# Editing an antibody against a bacterial nucleotidyl transferase domain protein

The target is a bacterial protein containing a polymerase nucleotidyl transferase domain. The site combines its N-terminal segment with an arginine-rich helix and neighbouring strands and loops.

Target sequence: MERGTLGSRGERYNQHGDAMSNPAEVLAVLAGHLPELHTHAVSGLWVFGSAARGELRPDSDVDVLVEFDRPVSLFEFSRLRRRLEHLLGRRVDLVTRDALKPQMRERILNEAVRAA

Starting antibody Fv: VH: EVQLVESGGGLVQPGGSLRLSCAASGFTFSDSEMNWVRQAPGKGLEWVSYITDSSGMTYYADSVKGRFTISRDNAKNSLYLQMNSLRAEDTAVYYCARDEVYYDDYLTYEYLAYWGQGTLVTVSS VL: DIVMTQSPLSLPVTPGEPASISCRSSQSLLVNYGNSLLDWYLQKPGQSPQLLIYLVSNRYSGVPDRFSGSGSGTDFTLKISRVEAEDVGVYYCMQNLKSITFGQGTRLEIK

Predicted structure:
């Protein structure tokens, strides 16, 4: 069993090297944890931005769009974001549809790739 | 060594304002999620407010929402609590507290591992 | 919010004897894989709170093995197998499921 602690989010996932530079690997990891994601009230999960376009740089965030099947608190949202960062070994920019700026919403939704 | 030092407490009249600070050292402040927790004299612990690391998302207990504002200055390694429209029931020792993130194969979880020594706010006429 | 109710609120104990503190939540704290999001804190006289036990039963670094936690869902217990003078203080349970709420506290004192 792998376990540990982080005082900040940086050290563990910054030390995995290039593991999550591959968009297909990002999607595969997320898809492989579908039952767990459902325990966070997730009803849909998509990757967009540089990861969806195959342009993910080693130091960039993974942009993730989430949909929930019920309202979630900020604590629940933050816990999901931290879990996604742990699973991907990268910083995650987690957003909902309502948080997308209107002028960018159509473009983001058209490029988004469903992971779960 | 993680250190959290609160300051800015004091005596203030009802309806007044006060700004608390928490100076942080010994960790990467900008990557940490931070909390304010208070304790009225002779009473238990009450969570007050929470701020995320980089996005600056904030959340408040219902008892302080609309009157208190949590903020951070990552360049100064500092956490703040702006308290407006103070009431007698806001009298308490105020602690800043930092999350530690636990993880294993099953979950990622946070708990309040590090606490400052607190600063006393007294709201009295 | 989830209400956390502790019992007893005052616990006088003879040194060397066991102590037991109950904590009940108004909603289940259960999440995946049998975990419940329940922690215990100790506030010694004149000190800031300190983490004692996280996720029901895991002792935080430096916490003696005479402290143990148990429970699941809505009912949780902190036990001290043999109370020592340094254990005096107020014990709080805390849930971290959808928000943060603490129990009222249990004051442990030497009688």
């Amino acid at each position: 069993m792998e376990r540990g602690t982080l005082g900040s989010r940086g050290e563990r996932y910054n030390q995995h090297g290039d593991a999550m530079s591959n968009p297909a690997e990002v999607l595969a990891v997320l898809a492989g944890h579908l039952p767990e994601l459902h325990t966070h009230a997730v009803s849909g999960l998509w990757v967009f931005g540089s990861a969806a376009r195959g342009e993910l740089r080693p130091d960039s965030d993974v942009d993730v769009l989430v949909e929930f099947d019920r309202p979630v608190s900020l604590f629940e949202f933050s816990r999901l974001r931290r879990r996604l960062e742990h699973l991907l070994g990268r910083r995650v920019d987690l957003v909902t549809r309502d948080a997308l700026k209107p002028q960018m919403r159509e473009r983001i939704l058209n490029e988004a790739v469903r992971a779960a | 060594e993680v250190q959290l030092v609160e300051s800015g407490g004091g005596l203030v009249q009802p309806g007044g304002s006060l700004r608390l600070s928490c100076a942080a050292s010994g960790f990467t402040f900008s990557d940490s999620e931070m909390n304010w927790v208070r304790q009225a004299p002779g009473k238990g612990l009450e969570w007050v407010s929470y701020i995320t690391d980089s996005s600056g998302m904030t959340y408040y207990a219902d008892s302080v929402k609309g009157r208190f504002t949590i903020s951070r200055d990552n360049a100064k390694n500092s956490l703040y609590l702006q308290m407006n429209s103070l009431r007698a029931e806001d009298t308490a020792v105020y602690y800043c507290a930092r999350d530690e993130v636990y993880y294993d194969d099953y979950l990622t979880y946070e708990y309040l591992a590090y606490w400052g020594q607190g600063t006393l706010v007294t709201v009295s006429s | 919010d989830i209400v956390m109710t502790q019992s007893p609120l005052s616990l006088p104990v003879t040194p060397g004897e066991p102590a037991s503190i109950s904590c009940r939540s108004s909603q289940s704290l259960l999440v995946n894989y049998g975990n419940s999001l329940l922690d215990w804190y100790l506030q010694k006289p004149g000190q800031s709170p300190q983490l004692l036990i996280y996720l029901v039963s895991n002792r935080y670094s430096g916490v003696p093995d005479r402290f143990s936690g148990s429970g699941s869902g809505t009912d949780f217990t902190l036990k001290i197998s043999r109370v020592e003078a340094e254990d005096v203080g107020v014990y709080y349970c805390m849930q971290n499921l959808k928000s943060i709420t603490f129990g009222q506290g249990t004051r442990l004192e030497i009688k």

Structures and the effects of edits are computed, not measured. Numbering runs sequentially along each chain, without an antibody numbering scheme. Each trial edits the reference, the best design so far.

## Trial 1

Heavy-chain Tyr103, in CDR-H3, lies against target Arg3 through Leu6, Arg12 and His86. Heavy-chain Thr108 rests on target Arg82 and Arg83, hydrogen bonding to the latter. Does Tyr103→Thr + Thr108→Leu leave the target more firmly bound?

Prediction: No, far less firmly. No reliable pose emerges. Losing either the broad ring or the Thr108 hydroxyl could be responsible.

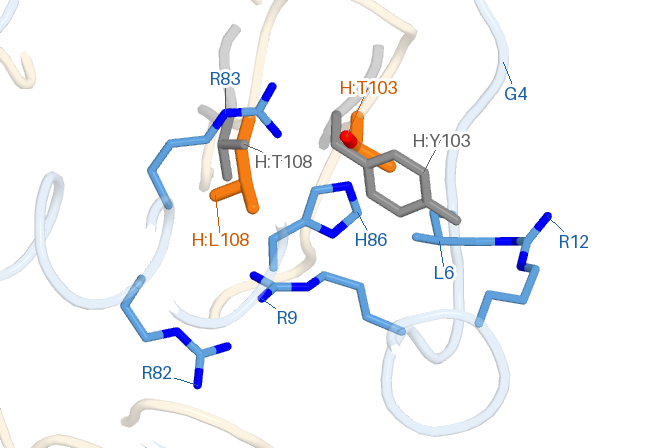
Heavy-chain Tyr103→Thr + Thr108→Leu near target Leu6, Arg83 and His86, with old side chains gray, new ones orange and target residues blue. Throughout, dashed lines are the polar contacts of just the one model drawn; the text goes by what most predictions agree on, which may be fewer bonds.

## Trial 2

Heavy-chain Tyr50 contacts target Phe75 and hydrogen bonds to Ser78, while heavy-chain Val101 pairs backbones with target Leu6. What does Tyr50→Phe + Val101→Ser do to engagement?

Prediction: Probably stronger engagement, so both edits enter the reference. Phe50 touches target Leu74, Phe75 and Ser78, and Ser101 keeps the backbone bond, though heavy-chain Glu110 loses its salt bridge to target Arg79. A less polar ring may suit this hydrophobic patch, but neither edit is tested alone.

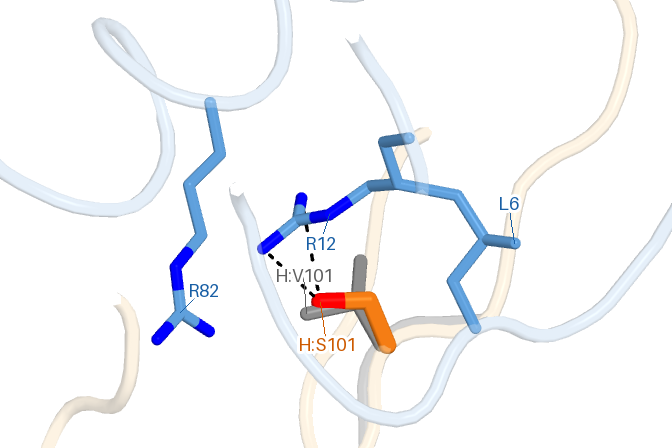
Heavy-chain Val101→Ser with target Leu6, Arg12 and Arg82.

## Trial 3

Heavy-chain Thr58 grazes target Leu74, and light-chain Ser99 grazes target Phe75. How should Thr58→Leu + Ser99→Leu rank in binding?

Prediction: Far below the reference. The model finds no convincing pose, a collapse that such faint original contacts do not explain.

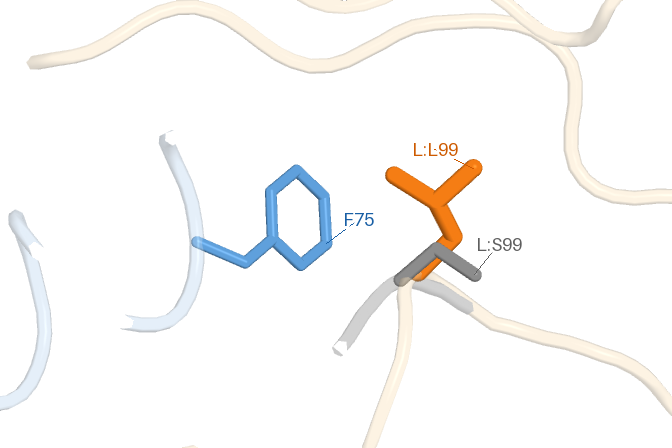
Light-chain Ser99→Leu with target Phe75.

## Trial 4

Heavy-chain Glu110 now forms a salt bridge with target Arg82, and light-chain Asn96 hydrogen bonds to target Arg79. Would Glu110→Thr + Asn96→Gln disrupt binding?

Prediction: No, binding looks about the same, and the reference stays. Thr110 still touches Arg82, and Gln96 keeps a backbone bond to Arg79. The Glu110 bridge seems dispensable in this combination.

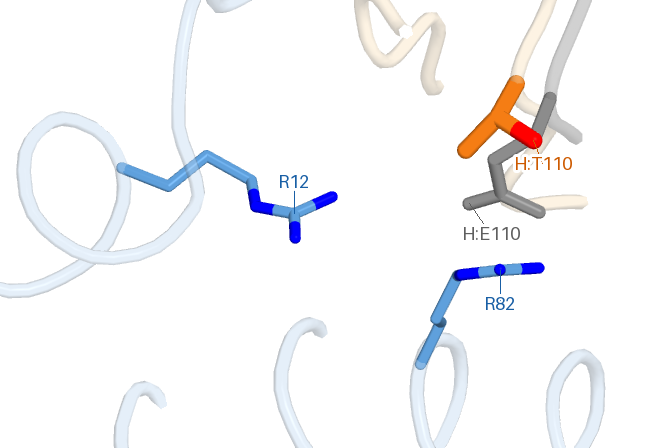
Heavy-chain Glu110→Thr with target Arg12 and Arg82.

## Trial 5

Heavy-chain Ser32 brushes target Gly7 and Ser8. Light-chain Lys98 lies against target Glu76 and bonds through its backbone to Ser73, close to the like-charged Arg70. Is the target held more firmly after Ser32→Gly + Lys98→Asn?

Prediction: No, less firmly. Gly32 has no lasting contact, and Asn98 merely touches Ser73. Lost contacts, or a looser loop with glycine, may outweigh the relief from repulsion.

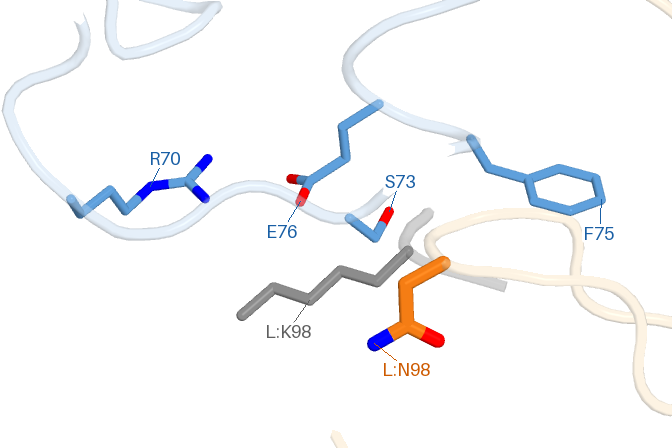
Light-chain Lys98→Asn with target Arg70, Ser73 and Glu76.

## Trial 6

Light-chain Leu97 hydrogen bonds through its backbone to target Arg79. What follows for engagement from Leu97→Ile?

Prediction: Probably no change, and the edit is not kept. Ile97 makes the same bond, as expected when a similar side chain sits on the same backbone.

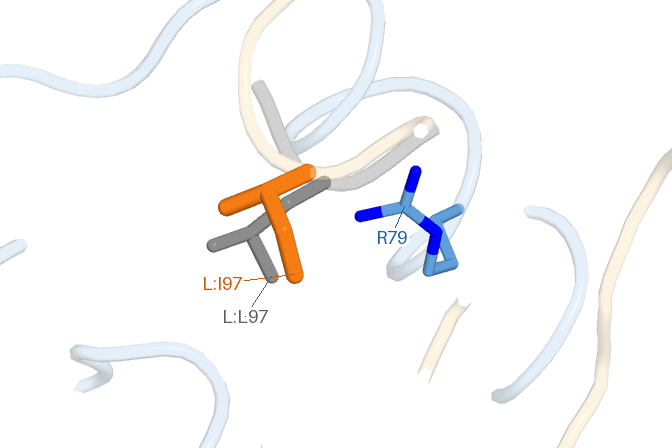
Light-chain Leu97→Ile with target Arg79.

## Trial 7

Heavy-chain Ser54, in CDR-H2, only skims target Arg9 and Arg81. Where does Ser54→Asp rank in binding?

Prediction: Below the reference. Asp54 gains a salt bridge to Arg81, yet that is not enough. Perhaps a second acid beside heavy-chain Asp53 costs more than it returns.

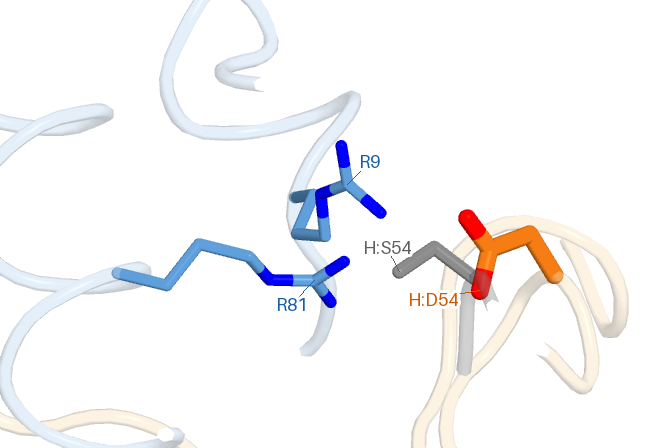
Heavy-chain Ser54→Asp with target Arg9 and Arg81.

## Trial 8

Heavy-chain Asp105 touches target Met1 and makes backbone bonds to Glu2 and Arg83, while heavy-chain Thr108 also bonds to Arg83. Would Asp105→Pro + Thr108→Trp disturb binding?

Prediction: Yes, severely. No dependable pose remains. Proline lacks a backbone NH and may break the pairing with Glu2, though tryptophan's bulk could also contribute.

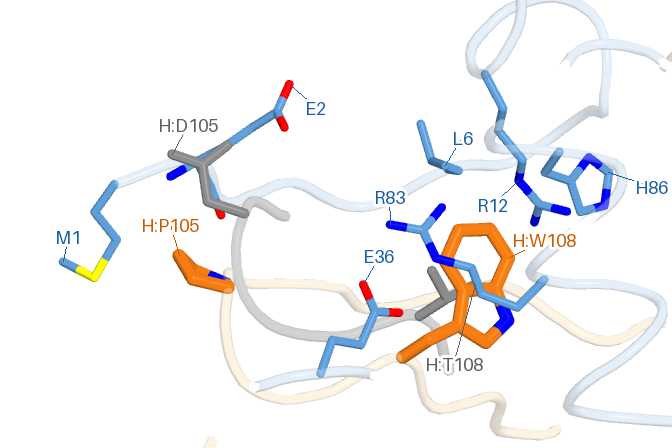
Heavy-chain Asp105→Pro + Thr108→Trp with target Met1, Glu2, Arg83 and His86.

## Trial 9

Heavy-chain Asp53 forms salt bridges with target Arg9 and Arg81. Does Asp53→Phe give a firmer hold?

Prediction: No, a weaker one. Phe53 settles against target Arg91, but the bridges are gone. This position apparently benefits more from negative charge than from aromatic packing.

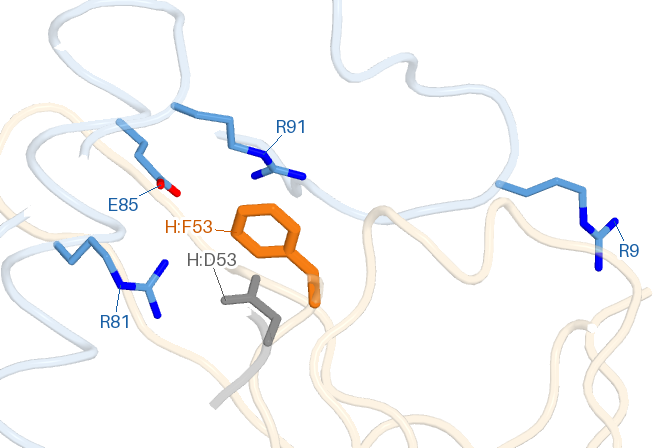
Heavy-chain Asp53→Phe with target Arg9, Arg81 and Arg91.

## Trial 10

Heavy-chain Asp31 touches target Arg9 and Gly10 and pairs with Arg91, while light-chain Leu37 just reaches target Arg79. How does engagement respond to Asp31→Leu + Leu37→Lys?

Prediction: It probably weakens. Leu31 touches target Gly10 and Glu11, Lys37 makes no stable contact, and heavy-chain Ser101 loses its bond to target Leu6. Removing an acid and adding a base near arginines could each hurt.

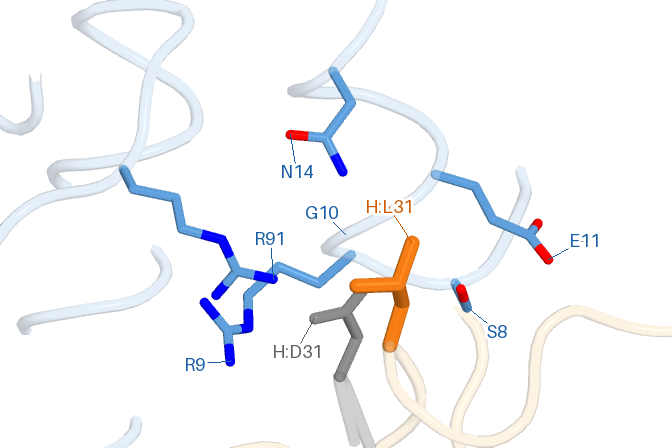
Heavy-chain Asp31→Leu with target Arg9, Gly10, Glu11 and Arg91.

## Trial 11

Heavy-chain Tyr103 covers target Glu2, Arg3, Gly4, Leu6 and His86, pairing backbones with Gly4. How should Tyr103→Asp rank in binding?

Prediction: Below the reference. Asp103 bridges to target Arg12 and touches His86, but the backbone bonds from heavy-chain positions 101, 103 and 105 to the target's N-terminal segment vanish. The ring probably holds that segment in register.

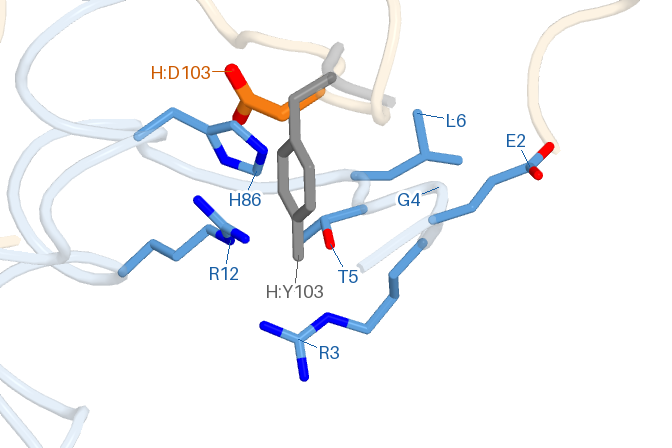
Heavy-chain Tyr103→Asp with target Gly4, Leu6, Arg12 and His86.

## Trial 12

Heavy-chain Asp99 forms a salt bridge with target Arg82, and heavy-chain Thr108 sits against Arg82 and Arg83. Would Asp99→Tyr + Thr108→Trp disrupt binding?

Prediction: Yes, binding suffers. Tyr99 hardly reaches target Gly7 and Phe75. Trp108 spreads across target Leu6, Arg9, Arg82, Arg83 and His86, but backbone bonds to Arg83 and Arg79 disappear elsewhere. Wider packing seems unable to repay the lost polar contacts.

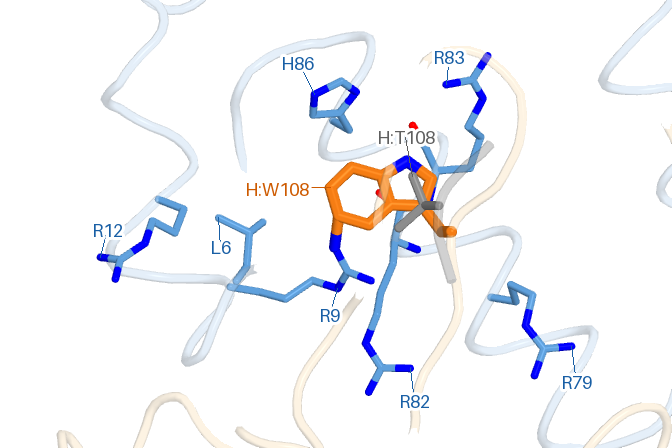
Heavy-chain Thr108→Trp with target Leu6, Arg82, Arg83 and His86.

## Trial 13

Heavy-chain Ser54 lies at the fringe of target Arg9 and Arg81. Is the target bound more firmly with Ser54→Arg?

Prediction: Yes, more firmly, and Arg54 joins the reference. It forms a salt bridge with target Asp61 despite the nearby Arg91. Its length probably lets it reach an acid beyond the arginines, which would offer aspartate no such benefit.

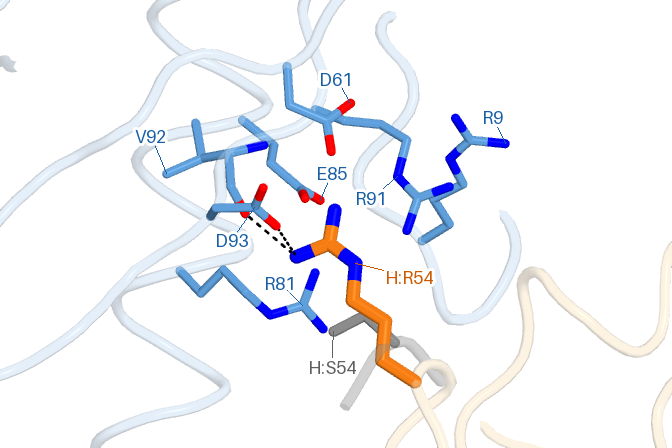
Heavy-chain Ser54→Arg with target Asp61, Arg81, Glu85 and Arg91.

## Trial 14

Heavy-chain Arg54 pairs with target Asp61, and heavy-chain Thr108 hydrogen bonds to target Arg83. What is the consequence of Arg54→Leu + Thr108→Asp for engagement?

Prediction: Probably much weaker engagement. Leu54 touches target Arg91, while Asp108 touches Arg83 and bonds to His86. Heavy-chain Glu33 also loses its links to target Ser78 and Arg81. The lost charge pairs may matter, but the edits cannot be separated.

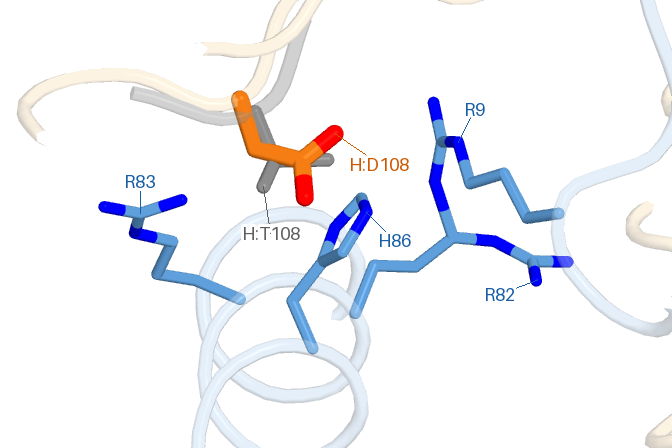
Heavy-chain Thr108→Asp with target Arg82, Arg83 and His86.

## Trial 15

Heavy-chain Tyr102 lightly touches target Arg3 through Thr5, and heavy-chain Thr108 rests on target Arg82 and Arg83. Where does Tyr102→His + Thr108→Glu rank in binding?

Prediction: Far below the reference. His102 contacts Arg3, and Glu108 meets Arg82 and Arg83 without forming a salt bridge. Positions 107 and 108 of the heavy chain lose their bonds to Arg83, which may account for part of the drop.

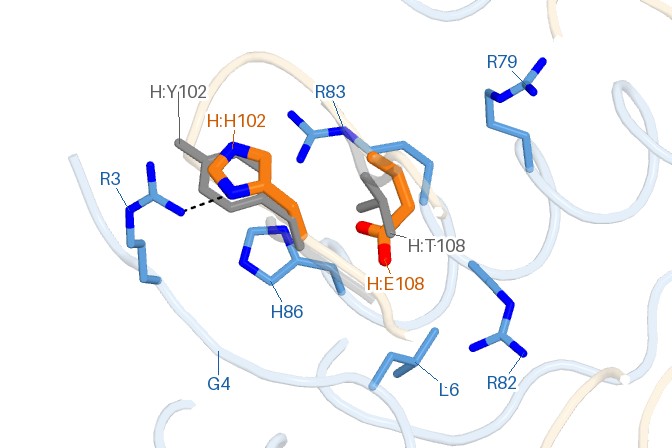
Heavy-chain Tyr102→His + Thr108→Glu with target Arg3, Arg82 and Arg83.

## Trial 16

Heavy-chain Ser55 has no consistent target contact, and heavy-chain Leu107 bonds through its backbone to target Arg83. Would Ser55→Arg + Leu107→Ile disrupt binding?

Prediction: No, it enhances binding, and both edits are kept. Arg55 forms a salt bridge with target Asp93, and Ile107 preserves the backbone bond. The new bridge is a plausible cause, though neither edit is isolated.

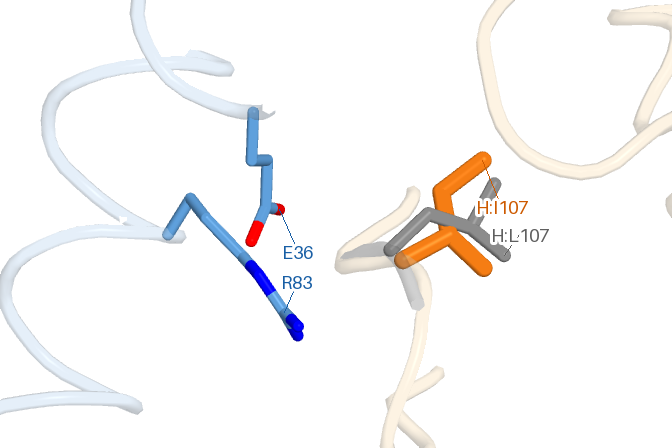
Heavy-chain Leu107→Ile with target Glu36 and Arg83.

## The final design

The best design carries heavy-chain Tyr50→Phe + Ser54→Arg + Ser55→Arg + Val101→Ser + Leu107→Ile. It is predicted to bind far better than the start, with a confidently modelled interface in which Arg54 now pairs with target Glu85.

Final sequence: VH: EVQLVESGGGLVQPGGSLRLSCAASGFTFSDSEMNWVRQAPGKGLEWVSFITDRRGMTYYADSVKGRFTISRDNAKNSLYLQMNSLRAEDTAVYYCARDESYYDDYITYEYLAYWGQGTLVTVSS VL: DIVMTQSPLSLPVTPGEPASISCRSSQSLLVNYGNSLLDWYLQKPGQSPQLLIYLVSNRYSGVPDRFSGSGSGTDFTLKISRVEAEDVGVYYCMQNLKSITFGQGTRLEIK

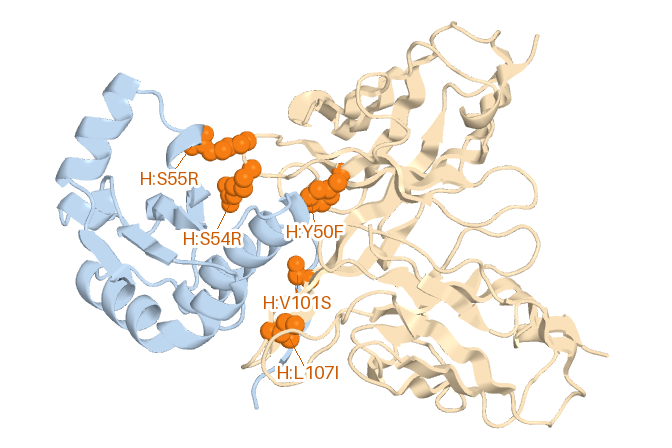
The final complex, with the target pale blue, the binder pale orange and side chains changed from the start as orange spheres.

## What this target wants

The predictions favor a CDR-H3 whose backbone pairs with target Glu2, Gly4 and Leu6, supported by the ring of heavy-chain Tyr103. They also favor keeping heavy-chain Thr108 against target Arg83: every design replacing it fares worse, although each carries another edit.

Preferred charge depends on position. Heavy-chain acids at 31, 33 and especially 53 meet target Arg81, Arg82 and Arg91, while arginines at 54 and 55 reach the target's acids, Glu85 and Asp93. Heavy-chain Trp47, Phe50 and Tyr59 and light-chain Ile100 supply a hydrophobic surface for the target's Leu74 and Phe75 patch.

The predictions argue against aspartate at heavy-chain 54 or 103 and phenylalanine at 53. On evidence from paired edits only, they also discourage proline at heavy-chain 105 and leucines together at heavy-chain 58 and light-chain 99.